Student: The target is DnaJ homolog subfamily B member 9, an Hsp70 co-chaperone.

Target sequence: MGKDYYNVLGIQKGATEDEIKKAYRKQALRYHPDKNKSPKAEDKFKEIAEAYDVLSDPKKKDVYDRFGEEGTCSVDQTQHVVIKSDE

Starting antibody Fv: VH: QVQLQQSGPGLVKPSQTLSLTCGISGDSVSSDKSAWNWLRQSPSRGLEWLGRTYYEDRWHNDYAVSMKSRITINPDTSRNQFSLQLNSVTPEDTAVYYCARAKYYFLSPIGGGFDVWGRGTLVTVSS VL: QSVLTQPPSASGTPGQRVTISCSGSSSNVESSFVNWYQQVPGKPPKLLIYYDRRRHSGVSDRFSGSKSGTSASLAISGLQSEDEADYYCEAYDYSTRDLVFGGGTKLTVL

Here is the predicted structure of the unmutated complex.
């Protein structure tokens, strides 16, 4: 539960949405099981997919940036937290 | 919110082509964050994934190995929908057919599951 | 028949905790993620759990998923009558390059 999703993607906190997308695509190419036969490639691909699932969703990312990975296990997006009507 | 609206005939004769359509509201068929899937369910075979279409710089298709020779899934961006064509049907193709969305991540064969489903269309293949 | 093996049925009484197993292989359950679905009769499946353990939006925290090796489990705590449904597991299989499902478990609430 205590993973640093930015570190998993090889980027820093504060990365833009576009930078996060590009980092994921780079890691996905590197660790795709069809091209990387390392025993750990499948595990790494799962790690980068988990990181991207949080960081690519603005609501999940906001919770993660404020509360860390522990906050994302009970993520606010499942509780209908009303941020503002302009959403 | 994303919703899927299925349409197509419920009765198809053996050897003919099954053809279904799934309309999308609340998302775009060309979204680079979504893959558009067809599945089916029958008492004898359970739930089966048939294939998907998605846009990543161009249109891509992935089909279940068992279905590759008979299946085509096409997007229609002008109507914001996608279709299933299954050729040379037999009574074993009788099932409830579903369209479904999955979140799509670049190159990922492992997705976040099917988070939006159509209501299902019972298709009976009978003479 | 089904690539992933589930018990065909499970049961419990209101308030109990029940678990539903999903047994696969190194090419599917172990190497990829397991997703779980609930299906009420007459309706399409509904996503409950994805990525082995993450709850989908709007899913009660009474539902949880876990995985060890080639076996995954869905747990339902505080069982309620509306939990009576069919439950399916699903995973990607790297050897066949297909998405594969379990045969389903019919949960009865006594």
């Amino acid at each position: 539960m205590g993973k640093d999703y930015y570190n998993v993607l090889g980027i820093q906190k504060g990365a833009t949405e576009d930078e996060i997308k590009k980092a994921y695509r780079k890691q996905a190419l590197r660790y795709h099981p069809d091209k990387n036969k390392s025993p750990k490639a499948e595990d790494k691909f799962k790690e980068i997919a988990e990181a991207y699932d949080v960081l690519s969703d603005p609501k999940k990312k906001d919770v993660y940036d404020r509360f860390g990975e522990e906050g994302t296990c009970s993520v606010d997006q499942t509780q209908h937290v009303v941020i503002k009507s302009d959403e | 919110q994303v919703q899927l609206q299925q349409s197509g005939p419920g009765l198809v004769k053996p050897s003919q082509t099954l053809s279904l359509t799934c309309g999308i509201s609340g998302d775009s068929v060309s979204s680079d964050k979504s893959a558009w899937n067809w599945l089916r369910q029958s008492p004898s075979r359970g739930l089966e994934w048939l294939g998907r279409t998605y846009y990543e710089d161009r249109w891509h298709n992935d089909y279940a190995v068992s279905m590759k020779s008979r299946i085509t899934i096409n997007p229609d961006t002008s109507r914001n929908q996608f279709s299933l064509q299954l050729n040379s049907v037999t009574p074993e193709d009788t099932a409830v057919y579903y369209c479904a969305r999955a979140k799509y991540y670049f190159l990922s064969p492992i997705g976040g599951g099917f988070d939006v489903w159509g209501r299902g269309t019972l298709v009976t293949v009978s003479s | 028949q089904s690539v992933l093996t589930q018990p065909p049925s499970a049961s419990g009484t209101p308030g109990q905790r029940v678990t539903i197993s999903c047994s696969g292989s190194s090419s599917n359950v172990e190497s990829s993620f397991v997703n779980w679905y609930q299906q009420v009769p007459g309706k399409p499946p509904k996503l409950l759990i994805y990525y082995d353990r993450r709850r989908h939006s709007g899913v009660s925290d009474r539902f949880s998923g876990s995985k060890s090796g080639t076996s995954a489990s869905l747990a339902i705590s505080g069982l309620q009558s509306e939990d009576e449904a069919d439950y399916y597991c699903e995973a990607y299989d790297y050897s066949t390059r297909d998405l594969v499902f379990g045969g389903g478990t019919k949960l009865t609430v006594l």

Where is the site?

Tutor: Mainly on the target's helices, around Y24 to L29 and F45 to D53, plus the loop containing H32 to D34. Antibody residues are marked heavy or light and numbered sequentially along each chain. All structures and outcomes here are computed, with no experiment behind them.

Student: True or false: light S31D/Y51R changes predicted binding very little.

Tutor: False; it deteriorates sharply. Light Y51 packs against target E50 and D53, while light S31 only grazes E42 and K46. The mutant has no reliable pose, and neither substitution can be singled out.

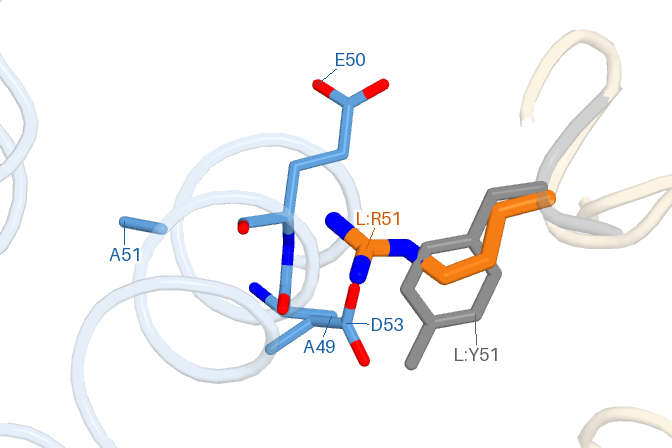
Light Y51R, overlaid on the parent pose, near target E50 and D53, with the old side chain gray, the new orange and target residues blue. In every panel, a dashed line is a polar contact in that particular model; the discussion ignores those that don't recur across predictions.

Student: Does light Y51S enhance binding?

Tutor: No, it reduces predicted binding. Serine loses the ring's contacts with E50 and D53, and heavy Y105 loses its hydrogen bond to D53. The ring probably supports its neighbors as well as covering the helix.

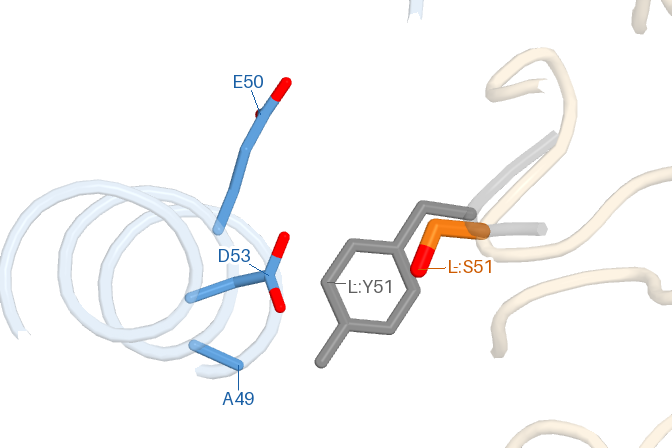
Light Y51S with target A49, E50 and D53.

Student: Would heavy P109I with light H56P be a gain or a loss?

Tutor: A predicted loss. Isoleucine rests on target F45 as proline does, and light 56 makes no lasting contact either way. However, heavy S108 leaves F45, and hydrogen bonds to K46 and E50 disappear. Proline's rigidity may shape the heavy loop, though that change is not isolated.

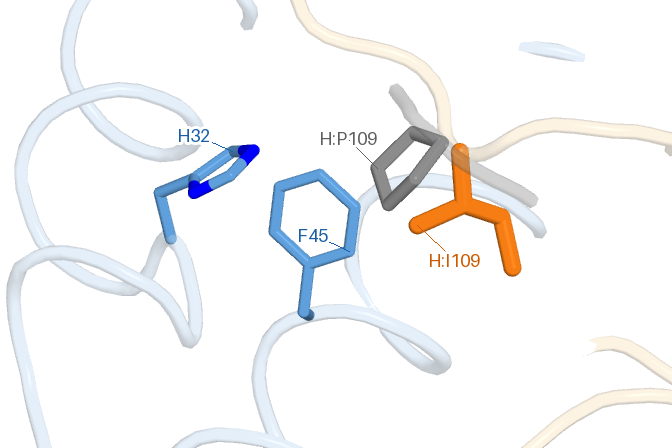
Heavy P109I with target H32 and F45.

Student: True or false: heavy I110L with light R55Y makes little difference.

Tutor: False; predicted binding improves, and this becomes the parent sequence. Light R55 only brushes target C73 and S74, whereas tyrosine lies against V81 and K84. Heavy 110 goes from grazing K46 to grazing F45, K46 and A49. The pose shifts, and light Y50 packs against D53. Extra packing plausibly helps, but the credit belongs to the pair.

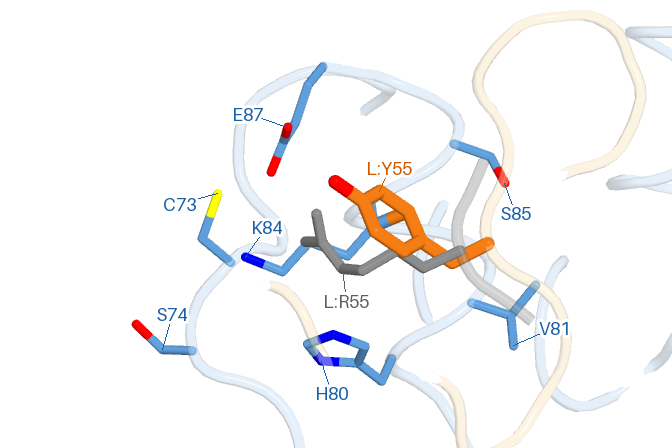
Light R55Y with target C73, S74, V81 and K84.

Student: Does light F33R strengthen binding?

Tutor: No, predicted binding falls steeply, with no dependable pose. Phenylalanine lies against target K46 and E50, whose side chains have nonpolar stems. Arginine could in principle pair with E50, but probably packs less well and brings positive charge beside K46.

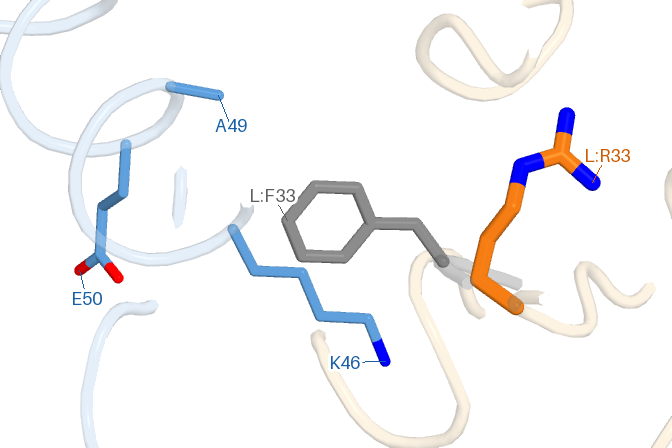
Light F33R with target K46, A49 and E50.

Student: Is heavy L107Q/P109H with light S32L/Y50F a gain or a loss?

Tutor: A large predicted loss, leaving no credible pose. In the parent, heavy L107 contacts target A28, L29 and H32, heavy P109 contacts P33 and F45, and light S32 skims K46. Light Y50 hydrogen-bonds to D53 and K60, which phenylalanine cannot do. Any of the four could contribute.

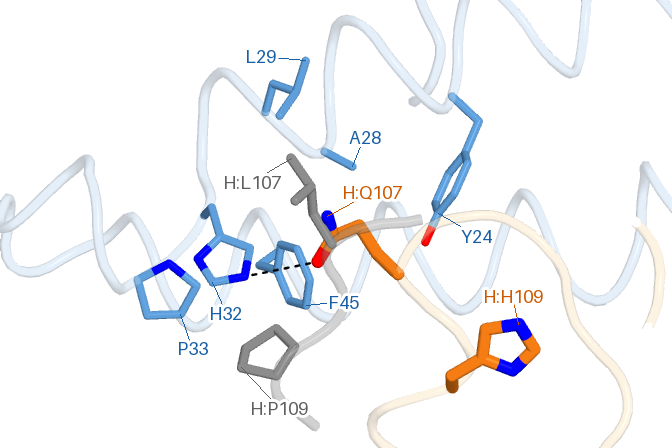
Heavy L107Q/P109H with target A28, L29, H32, P33 and F45.

Student: True or false: light Y55R/R97K leaves binding much the same.

Tutor: False; predicted binding deteriorates greatly. Lysine keeps the salt bridge to target D34, but restoring arginine at light 55 gives up V81 and K84. The pose moves, and light R54 loses its hydrogen bond to the E50 backbone. This suggests the tyrosine helps, though the lysine may share the blame.

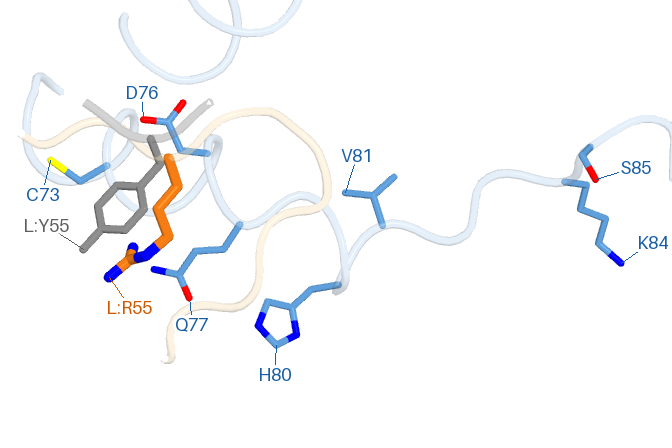
Light Y55R with target C73, V81 and K84.

Student: Does heavy S108Y/L110S with light Y55F/S57K enhance binding?

Tutor: No, it greatly reduces predicted binding. Heavy Y108 extends from target F45 to K46 and A49, while heavy S110 loses contact. Light F55 moves to D76 and Q77, and light K57 skims Q79. In the shifted pose, light Y50 and R54 lose hydrogen bonds to D53 and E50, which the new contacts apparently cannot offset.

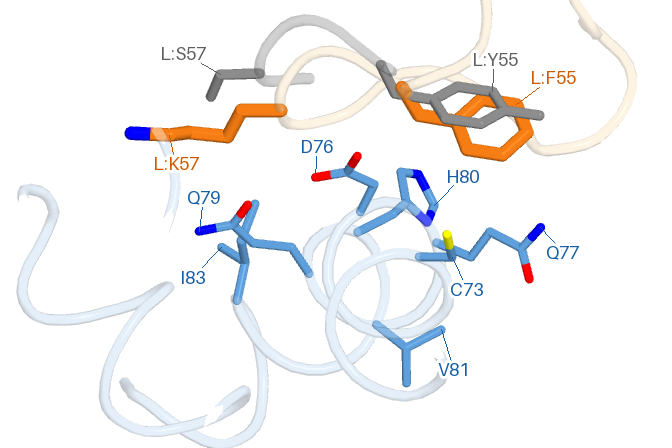
Light Y55F/S57K with target D76, Q77, Q79 and V81.

Student: Would light Y51F be a gain or a loss?

Tutor: Neither, by prediction, so the parent stays. Both rings cover target A49, E50 and D53. Given the earlier serine result, the ring seems to matter and the hydroxyl little.

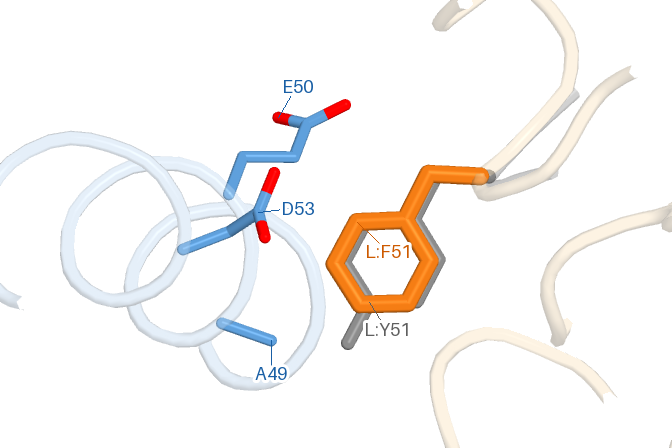
Light Y51F with target A49, E50 and D53.

Student: True or false: heavy Y105F with light S32N barely alters binding.

Tutor: False; predicted binding drops a long way. Phenylalanine retains target Y24 and Y52 but cannot hydrogen-bond to D53. Light 32 loses its faint touch on K46, and the pose shifts. This hydroxyl may matter, although the asparagine prevents a clean comparison.

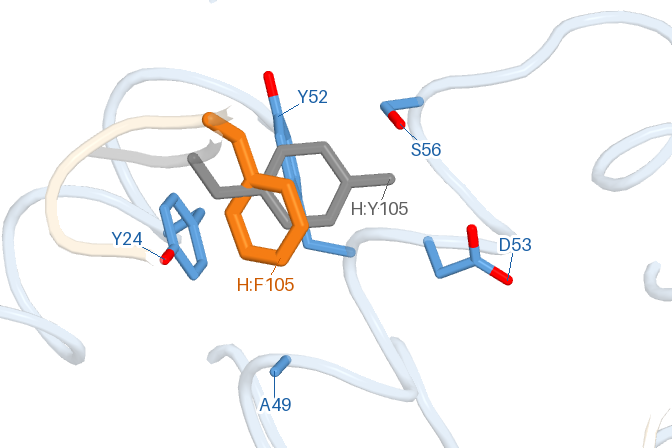
Heavy Y105F with target Y24, A49, Y52 and D53.

Student: Does light F33I/Y55W improve binding?

Tutor: No, predicted binding is far weaker, without a trustworthy pose. The replaced rings contact target K46 and E50, and V81 and K84, respectively. Isoleucine's branching near the backbone or tryptophan's bulk could be responsible.

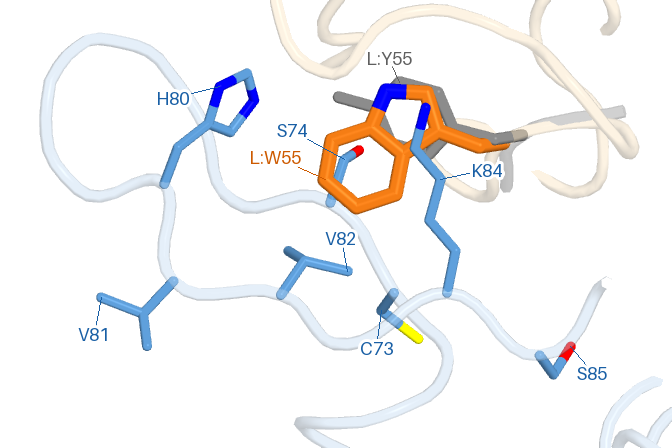
Light Y55W with target C73, V81 and K84.

Student: Is light F33Y/Y51S a gain or a loss?

Tutor: A large predicted loss, with no settled pose. Both original rings lie against target E50. The serine already hurts alone in the starting design, and the harsher result here hints that light 33 also tolerates a hydroxyl poorly.

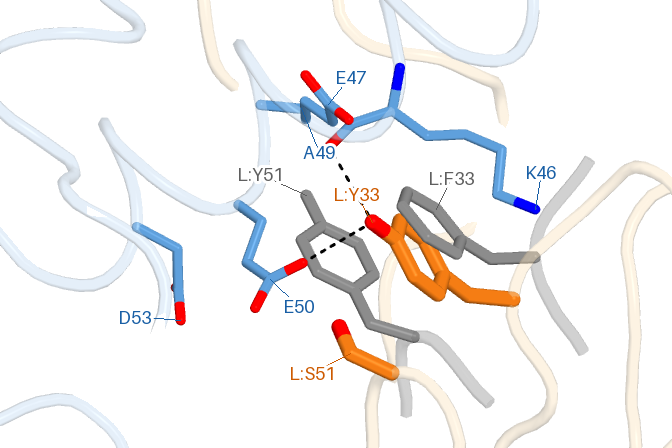
Light F33Y/Y51S with target K46, A49, E50 and D53.

Student: True or false: light F33L/Y51F/H56P/D98E has little effect.

Tutor: False; predicted binding improves, making this the parent sequence. Light L33 keeps target K46 and E50, and light F51 keeps A49, E50 and D53. Light 56 and 98 stay out of steady contact. Heavy F106 gains A28 and light S31 gains E42, though light D52 nears the like-charged E50. Since Y51F alone is neutral, the other substitutions probably contribute, but none is isolated.

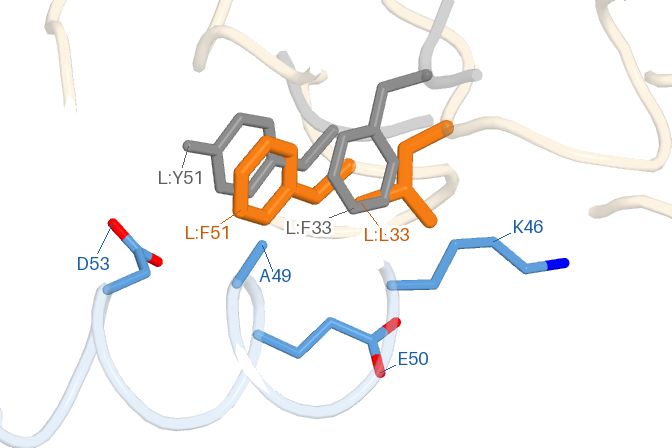
Light F33L/Y51F with target K46, A49, E50 and D53.

Student: Does heavy G112H enhance binding?

Tutor: Yes, it enhances predicted binding and is carried into the parent sequence. The contacts do not explain why: neither residue steadily touches the target, and heavy L110 loses K46. Replacing a flexible glycine might steady the loop.

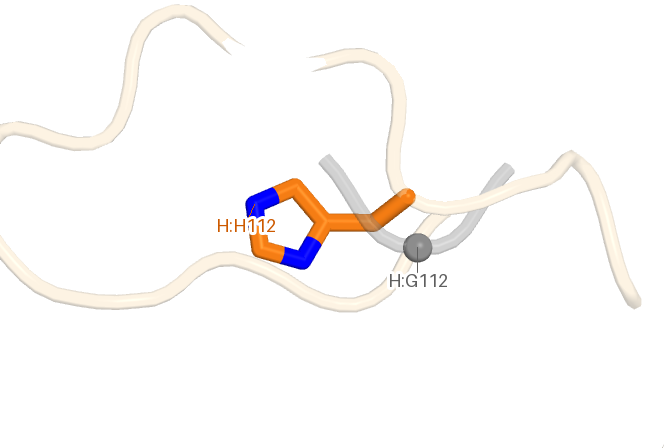
Heavy G112H, with no target residue close enough to draw.

Student: Would heavy L107G be a gain or a loss?

Tutor: Neither, by prediction, and the leucine stays. It packs against target A28, L29 and H32, while glycine merely brushes H32 and F45. Heavy F106 also loses A28, and light R53 its salt bridge to E69. Those contacts seem to matter less than they look.

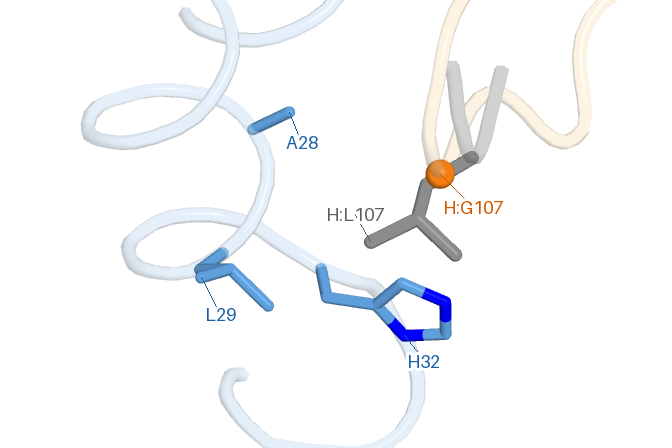
Heavy L107G with target A28, L29 and H32.

Student: Which design comes out best?

Tutor: The one carrying heavy I110L/G112H and light F33L/Y51F/R55Y/H56P/D98E. It has a confidently modelled interface and is predicted to bind far better than the start.

Final sequence: VH: QVQLQQSGPGLVKPSQTLSLTCGISGDSVSSDKSAWNWLRQSPSRGLEWLGRTYYEDRWHNDYAVSMKSRITINPDTSRNQFSLQLNSVTPEDTAVYYCARAKYYFLSPLGHGFDVWGRGTLVTVSS VL: QSVLTQPPSASGTPGQRVTISCSGSSSNVESSLVNWYQQVPGKPPKLLIYFDRRYPSGVSDRFSGSKSGTSASLAISGLQSEDEADYYCEAYDYSTRELVFGGGTKLTVL

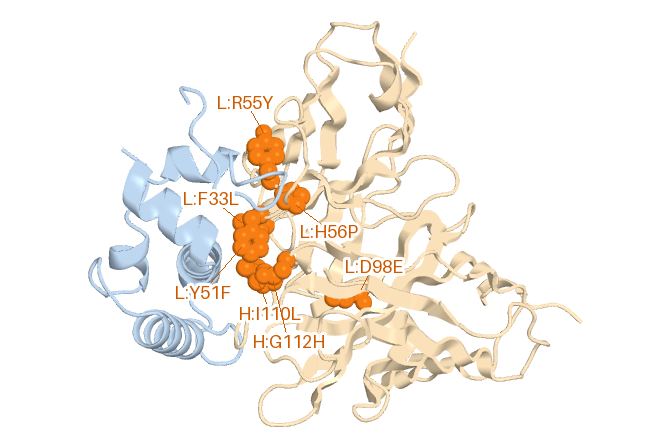
The final complex, with the target pale blue, the binder pale orange and side chains that differ from the start as orange spheres.

Student: What does this target want from a binder?

Tutor: The predictions favor nonpolar packing along target K46 to D53: leucine or phenylalanine at light 33, and an aromatic ring at light 51. They favor polar partners for D53, supplied by heavy Y105, light Y50 and light R54. Heavy F106 covers Y24 to L29, heavy P109 and L110 meet F45, and heavy D32 and light R97 form salt bridges with K21 and D34, though these roles are not tested individually.

Histidine is favored over glycine at heavy 112. Tyrosine at light 55 accompanies a predicted gain, although its packing is not evident in the final model, while heavy 107 tolerates losing its side chain.

The predictions argue against arginine at light 33 and serine at light 51. Less certainly, they discourage replacing heavy P109 or removing the hydroxyls that reach target D53.